Client: The target is a bacterial dihydrofolate reductase: MHGRVFIAVSLDGFIARKDGSLDWLPGSDGASDQPAEDFGYQQFMDGIDVLVMGRHTFETVLSFGTWPYGDKRVIVLSSQLISLPDDLPVSVEVRNSSPTQLFRDLASEDLHNAYIDGGITIQRFLAAGLIDELIITRIPTLIGEGLPLFGALAQDIPLQHRETRTFENGFVQSRYAVQSAVSSD

The starting design is a 67-residue minibinder: SERLRRARERARRFQRRLDELRERRRRRRARGDDDDDEEEDERVERYLIWLLFMYIQAVDAMLMADD

Predicted starting complex, target first:
């Protein structure tokens, strides 16, 4: 079972302004001159067996009124019992487990690739040594302050570079393998 | 918090843009029109899906900051 991250940041390391605004991204204001591609997002999602998110991320997605993940299998991690709306796909479920326990259970179901969605959930899975791959798109903009992608780490986490792609609009996307602290034991 | 509510509202407005584009594509395909506008709308939809994903991540990151 492999945890995977796909996310974009400003060149100076932020995923959003402090108020959550994305006004620094192309087309966020509805301009018609938008990039003509998704930077590999669909290809990444095609390789994902299951999405994992926290309860608060799930509640945010529900607030949209339209489910954005189609028939993808989604697991909502929550210590609280929550009722799923009737109009969600049957592939959406709630579990109360640790990141490590969840990955053991998913591996026993013959699943291989999990997309870890949400900064809190990414940090939990990273701390548990369950993230195997980071695909990070750097946006050629400095915003000076904002919400960081990564929080505090107990120790450094070495990465191995795999690939870098450049795009016409100046985006630079790099793929890294994460060296797990568990594998060094 | 008020910041979180505003962030969710921005993401919701963006979801509506994506839904409107999908509805326009659906109507065009039902009429049997398959032209340059459909090809452009497909590429725009791919980018908007990516951008929606970024809005979800932004709201989640705010939940971390408010704790």
């Amino acid at each position: 079972m492999h945890g995977r991250v796909f996310i974009a940041v400003s060149l100076d390391g932020f995923i959003a302004r402090k108020d959550g605004s994305l006004d620094w991204l192309p087309g966020s204001d509805g301009a018609s001159d938008q990039p003509a591609e998704d930077f590999g997002y669909q290809q990444f999602m095609d390789g994902i067996d299951v999405l994992v998110m926290g309860r608060h991320t799930f509640e945010t997605v529900l607030s949209f009124g339209t489910w954005p993940y189609g028939d993808k299998r989604v697991i909502v991690l929550s210590s609280q019992l929550i009722s799923l709306p009737d109009d969600l796909p049957v592939s959406v479920e709630v579990r109360n487990s640790s990141p490590t326990q969840l990955f053991r259970d998913l591996a026993s179901e013959d699943l291989h690739n999990a997309y870890i969605d949400g900064g809190i959930t990414i940090q939990r899975f990273l701390a548990a040594g369950l993230i195997d791959e980071l695909i990070i798109t750097r946006i050629p903009t400095l915003i000076g302050e904002g919400l960081p992608l990564f929080g505090a780490l107990a120790q450094d986490i070495p990465l191995q570079h795999r690939e870098t792609r450049t795009f016409e609009n100046g985006f630079v996307q790099s793929r890294y393998a994460v060296q797990s602290a568990v594998s060094s034991d | 918090s008020e910041r979180l509510r505003r962030a969710r509202e921005r993401a919701r407005r963006f979801q509506r843009r994506l839904d409107e584009l999908r509805e326009r594509r659906r109507r065009r395909r039902a009429r049997g029109d398959d032209d340059d506008d459909e090809e452009e709308d497909e590429r725009v939809e791919r980018y908007l899906i990516w951008l929606l994903f970024m809005y979800i991540q932004a709201v989640d990151a705010m939940l971390m900051a408010d704790d």

Where does it sit?

Consultant: The binder has two helices. The second runs through a cleft lined by target F6, I7, A8, L25 and Y41, and ends near target I120 and L147. The first lies alongside, touching target T60, S63, F64 and the loop around target D19. Every structure and binding effect here is a prediction, and none is an experimental result.

Client: What happens with Y47V, W50M and Q57Y? On the second helix, Y47 hydrogen-bonds to the backbone of target P26, W50 lies among target A8, L25, F39 and Y41, and Q57 touches target I7.

Consultant: This variant comes out far behind in the prediction, with no reliable placement on the target. Removing two aromatics while adding bulk in the cleft may spoil the fit, but the swaps cannot be judged separately. The start remains the template, the design each variant is built on and compared with.

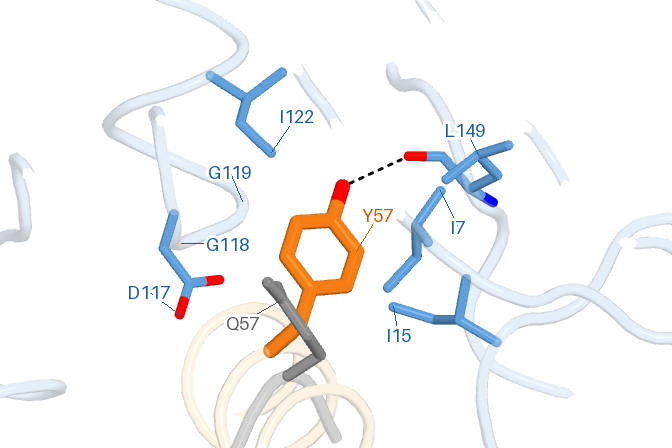
Q57Y near target I7, D117 and G118, with the old side chain gray, the new one orange and target residues blue. Only one of the repeated predictions is pictured each time, with dashes for its possible hydrogen bonds; some don't hold up in repeat predictions, and the text doesn't count them.

Client: And A11V, R12E and L52V? All three original residues touch target F64, and R12 also hydrogen-bonds to target S63.

Consultant: The prediction puts it behind. V11 still meets target F64, but V52 only grazes it and E12 makes no lasting contact. Thinner cover over that ring is a plausible cause.

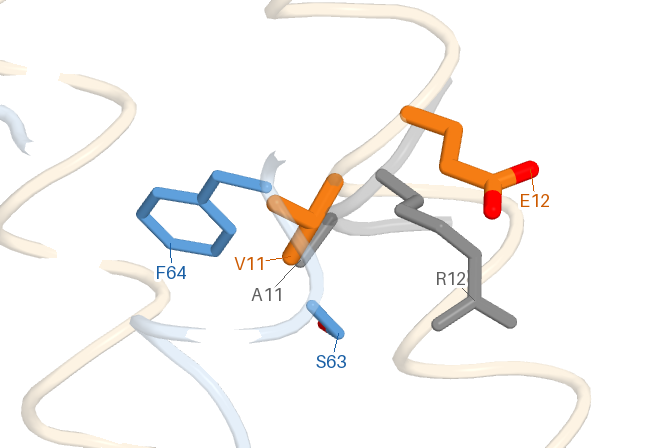
R12E and A11V beside target S63 and F64.

Client: What about R12N with Y47W? R12 holds target S63 and F64, while Y47 lies against target P26, Q34, P35 and F39.

Consultant: It comes out behind. N12 keeps a hydrogen bond to target S63 and adds one to the F64 backbone. W47 retains most of the packing but loses the bond to target P26, which may be part of the cost.

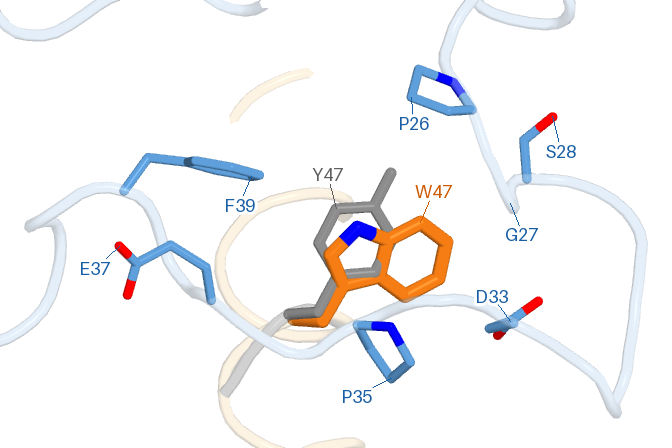
Y47W among target P26, P35 and F39.

Client: Suppose Y47A gives up the ring beside target P26, along with L48V and Y55E. L48 has no regular partner, and Y55 rests on target L22.

Consultant: That falls behind in the prediction. A47 and V48 merely brush the loop around target Q34, and E55 puts a charge against target L22. Losing two aromatic surfaces probably hurts.

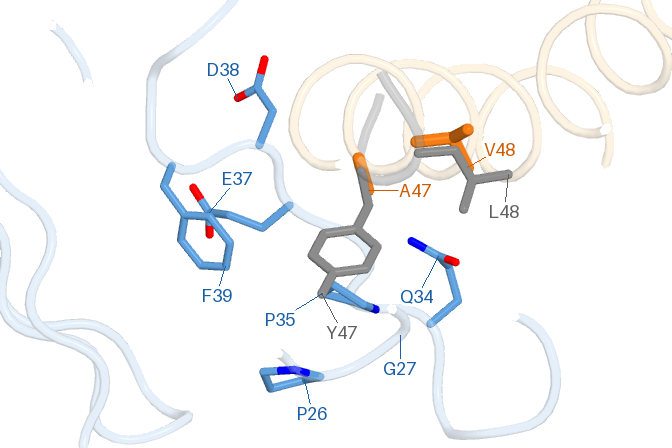
Y47A and L48V near target P26, Q34 and P35.

Client: Farther along, how about V59K, A61K and M62A? V59 touches target T60, A61 meets target I15 and L147, and M62 covers target D19, G20 and L147.

Consultant: The trio comes out behind. K59 stays on target T60, K61 reaches the backbone of target P148 and L149, and A62 nearly loses contact. The new hydrogen bonds may not repay confining a lysine where an alanine sat.

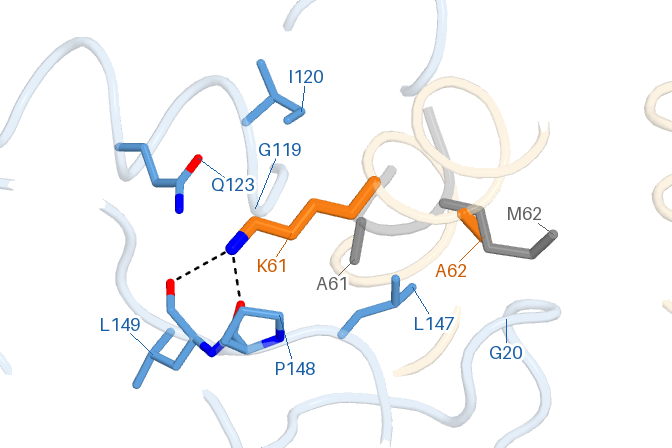
A61K and M62A near target G20, L147, P148 and L149.

Client: And R8Y, D60P and M62R? R8 hydrogen-bonds to target T60, D60 to target T57 and the G119 and I120 backbone, and M62 lies over target G20.

Consultant: The prediction leaves it behind. Y8 rests on target S63 and R62 bonds to the target D19 backbone, but P60 makes none of the aspartate's hydrogen bonds. Proline also tends to disrupt helices, so it is a natural suspect.

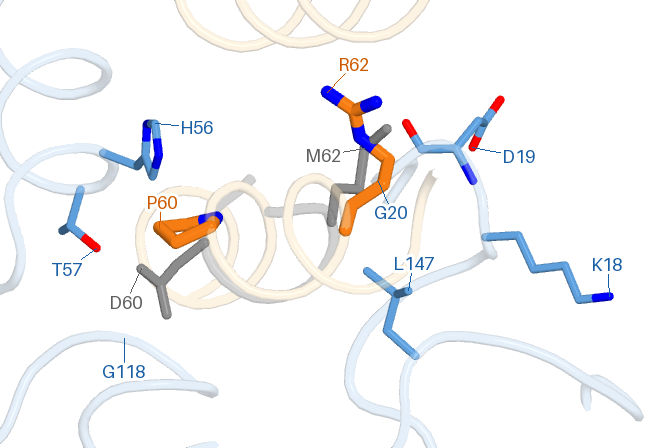
D60P and M62R near target D19, G20, H56 and T57.

Client: What of F53Q with M62I? F53 sits against target F6, Y41 and Y115, and M62 against target D19, G20 and L147.

Consultant: This pair comes out ahead in the prediction and becomes the template. Q53 keeps contact with target Y41 and hydrogen-bonds to target Y69, while I62 rests on target G20. Tyrosines offer polar hydroxyls as well as rings, so an amide may suit this pocket, though either swap could supply the gain.

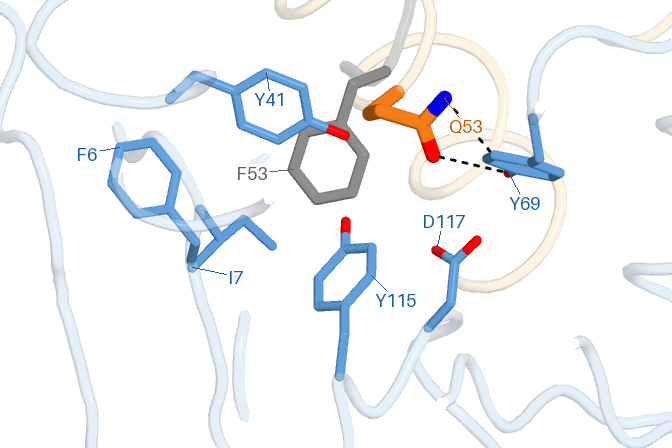
F53Q among target F6, Y41, Y69 and Y115.

Client: From there, what do R8E, Q15V and L51S do? R8 bonds to target T60, Q15 touches target F64, and L51 lies on target L25 and S28.

Consultant: They come out behind. V15 stays on target F64, but E8 only skims the surface and S51 loses touch. The shorter side chains at 8 and 51 probably cannot reach their partners.

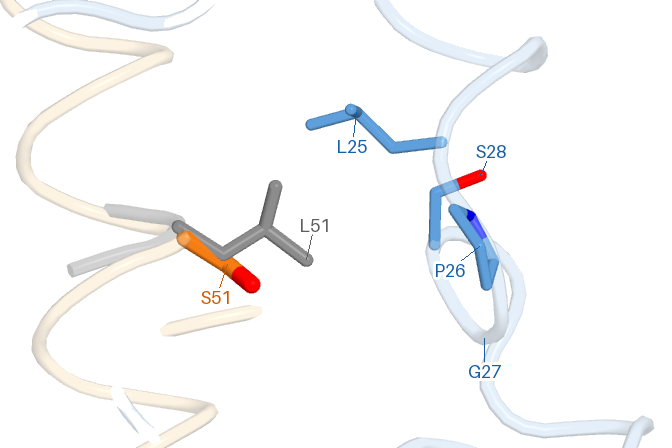
L51S beside target L25 and S28.

Client: And E40I, R46N and W50F? E40 grazes target A36, R46 leans on target D38, and W50 now touches target F6, A8, F39, Y41 and T137.

Consultant: The result is about level in the prediction, so the template stays. I40 remains peripheral, N46 hydrogen-bonds to target D38, and F50 meets target F6, I7, A8 and Y41. A smaller aromatic seems tolerable, at least in this combination.

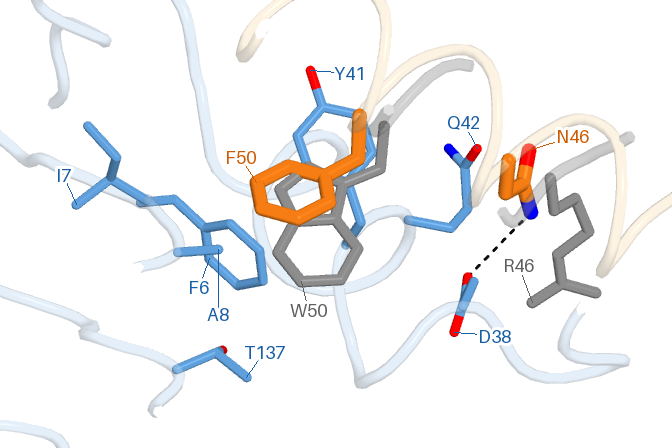
W50F and R46N near target F6, A8, D38 and Y41.

Client: How do F14I, L51R and Q57D fare? F14 brushes target G27 and S28, L51 covers target L25 and S28, and Q57 touches target I7.

Consultant: Together they come out ahead, and all three enter the template. R51 keeps contact with target L25, hydrogen-bonds to the P26 backbone and forms a salt bridge with target D29. Arginine's long stem and charged tip could explain the gain, though it is not isolated. I14 hardly engages, and D57 stays on target I7 but lies near the like charge of target D117.

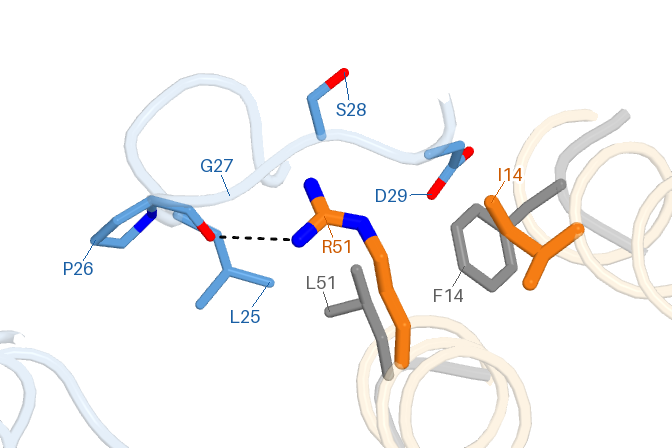
L51R and F14I along target L25, P26 and D29.

Client: Take L21A, R46H and D57S. L21 has no stable target contact, R46 touches target D38 and Q42, and D57 is beside target I7 and D117.

Consultant: In the prediction, that lands behind the new template. A21 stays uninvolved, S57 hydrogen-bonds to target D117, and H46 keeps target D38 but loses Q42. Relieving the repulsion looks helpful, so the cost may lie in the other swaps.

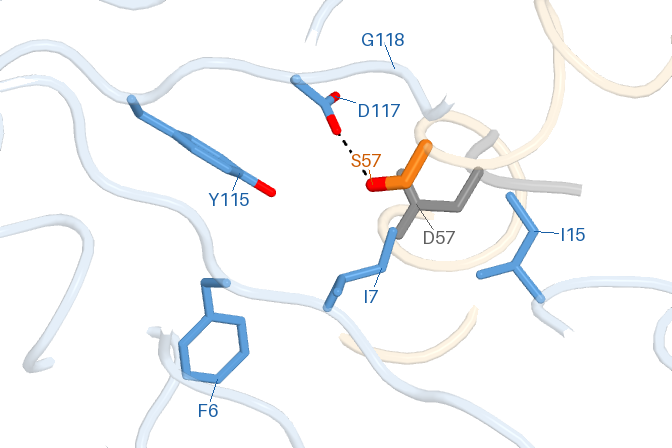
D57S near target I7 and D117.

Client: What about A61T and M64Y? A61 sits against target I15 and L147, and M64 against target G119, I120 and F150.

Consultant: They come out far behind. T61 bonds to the target I120 backbone but leaves target I15, and Y64 keeps only target I120. A rigid ring may fit this corner less readily than flexible methionine.

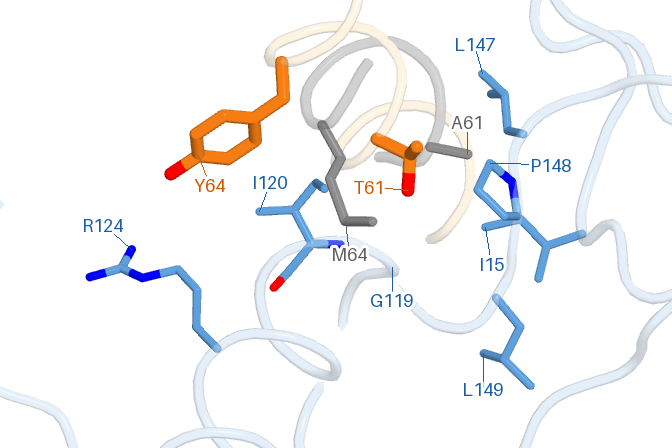
M64Y and A61T near target I15, G119 and I120.

Client: And D57S with M64Y, changing the residues by target D117 and F150?

Consultant: The prediction has it roughly level, and the template is unchanged. S57 bonds to target D117, with a backbone hydrogen bond to target G119 too, while Y64 again touches just target I120. A benefit from serine might offset a cost from tyrosine.

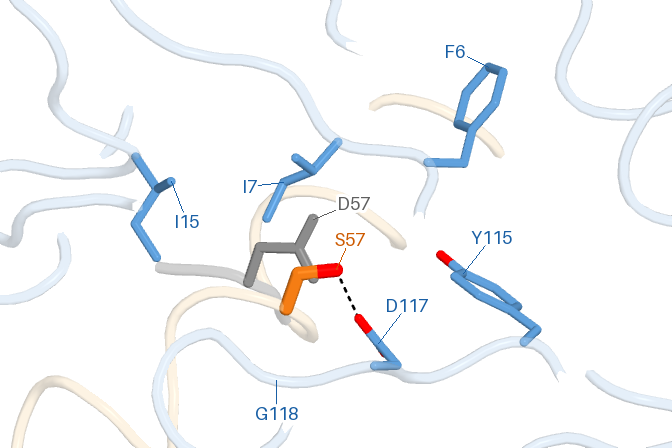
D57S with target I7, D117 and G118.

Client: Consider A11S, Q15A and A61T. A11 and Q15 touch target F64, Q15 also reaches target T66, and A61 meets target I15 and L147.

Consultant: This variant comes out behind. S11 and A15 stay on target F64, but A15 misses T66. T61 keeps the alanine's partners and bonds to the target I120 backbone, so the contacts explain little. The lost reach or the threonine's branching might matter.

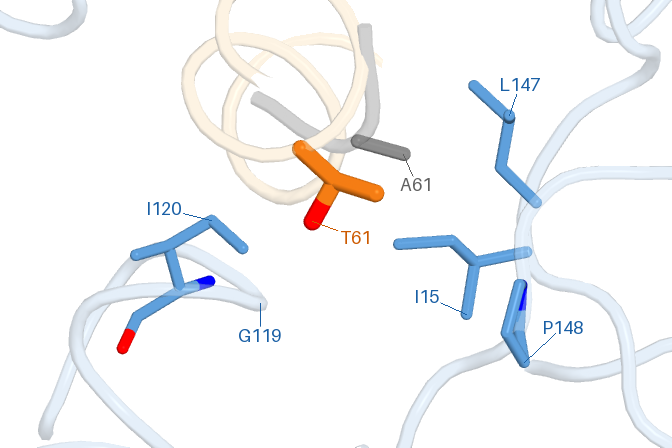
A61T among target I15, I120 and L147.

Client: What if R46H, by target D38 and Q42, is paired with M64Y, by target G119, I120 and F150?

Consultant: It ends up far behind in the prediction. H46 keeps both neighbors, while Y64 touches target H56 and I120, missing G119 and F150. Poorer packing at 64 may combine with weaker attraction to target D38, since histidine is usually uncharged.

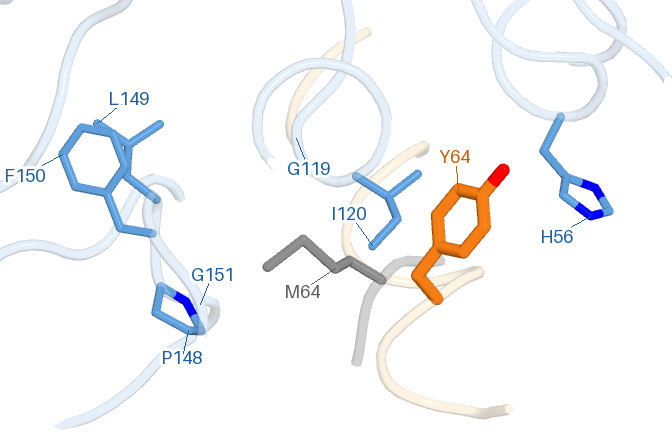
M64Y near target H56, I120 and F150.

Client: And those same two swaps plus R24K, where R24 has no consistent target contact?

Consultant: That also comes out far behind. K24 finds no partner, H46 retains target D38 and Q42, and Y64 holds only target I120. The shared pair probably accounts for the deficit.

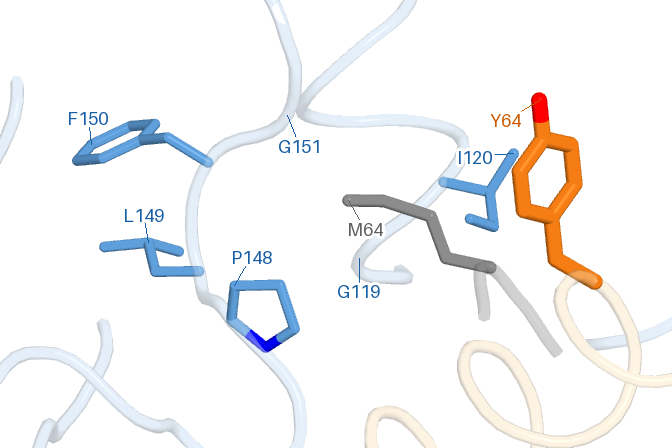
M64Y beside target G119, I120 and F150.

Client: How about R46H with Y47A? Next to R46 on target D38 and Q42, the template's Y47 bonds to the target S28 backbone and lies on target A36 and E37.

Consultant: The prediction places it far behind. Both new residues keep the same packing partners, but the bond to target S28 goes, and binder R8 loses target H56 and T60. Removing the ring may alter how the whole binder sits.

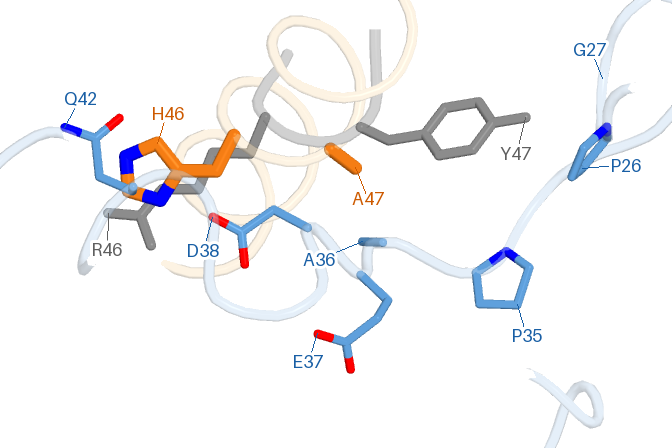
Y47A and R46H near target A36, E37, D38 and Q42.

Client: And R46H with D57S, at the positions facing target D38 and D117?

Consultant: It comes out behind. S57 again bonds to target D117 and G119, and H46 loses target Q42. This resembles the version with L21A, suggesting that swap matters little. Every variant with H46 trails, which implicates histidine, although it never appears alone.

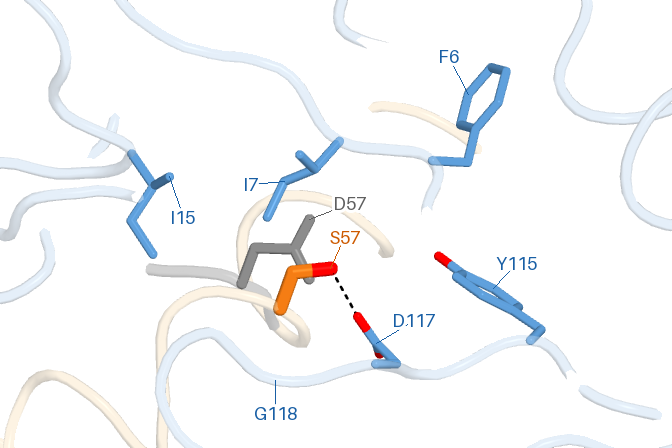
D57S next to target I7, Y115 and D117.

Client: Which design is best overall?

Consultant: The template carrying F14I, L51R, F53Q, Q57D and M62I comes out far ahead of the start in the prediction, with a confidently modelled interface.

Its sequence is: SERLRRARERARRIQRRLDELRERRRRRRARGDDDDDEEEDERVERYLIWRLQMYIDAVDAILMADD

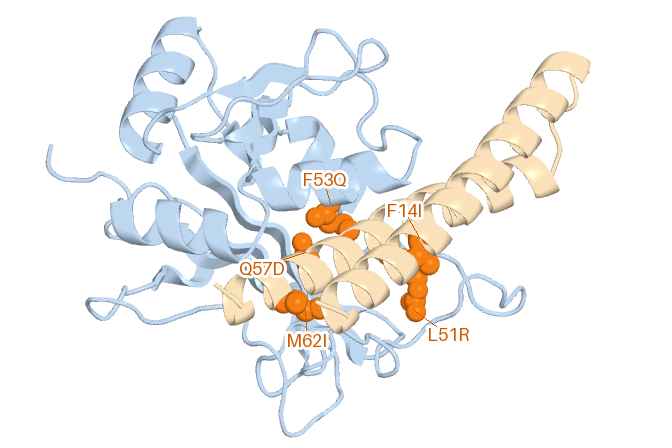
The whole final complex, with the target pale blue, the binder pale orange and side chains that differ from the start as orange spheres.

Client: So what does this target want from a binder?

Consultant: The swaps come in groups, so single-position lessons are inferences. In the cleft, the predictions favor an aromatic at binder 50, tryptophan or perhaps phenylalanine, and glutamine at 53 to hydrogen-bond with target Y41, Y69 and D117. At its rim, they favor tyrosine at 47 and arginine at 51, which spans target L25 and D29. Arginines at binder 8, 12 and 46 appear suited to target T60, S63 and D38, with A11, Q15 and L52 covering target F64.

Toward the helix end, the favored pattern is aspartate at 60 bonding to target T57, a small alanine at 61, isoleucine at 62 and flexible methionine at 64. Position 57 carries aspartate despite nearby target D117; serine makes attractive contacts there, but no variant containing it comes out ahead.

The predictions discourage histidine at 46, tyrosine at 64, proline at 60, larger residues at 61 and stripping the ring from 47. An added hydrogen bond is no guarantee of better predicted binding, so judge it alongside the packing and charge that are given up.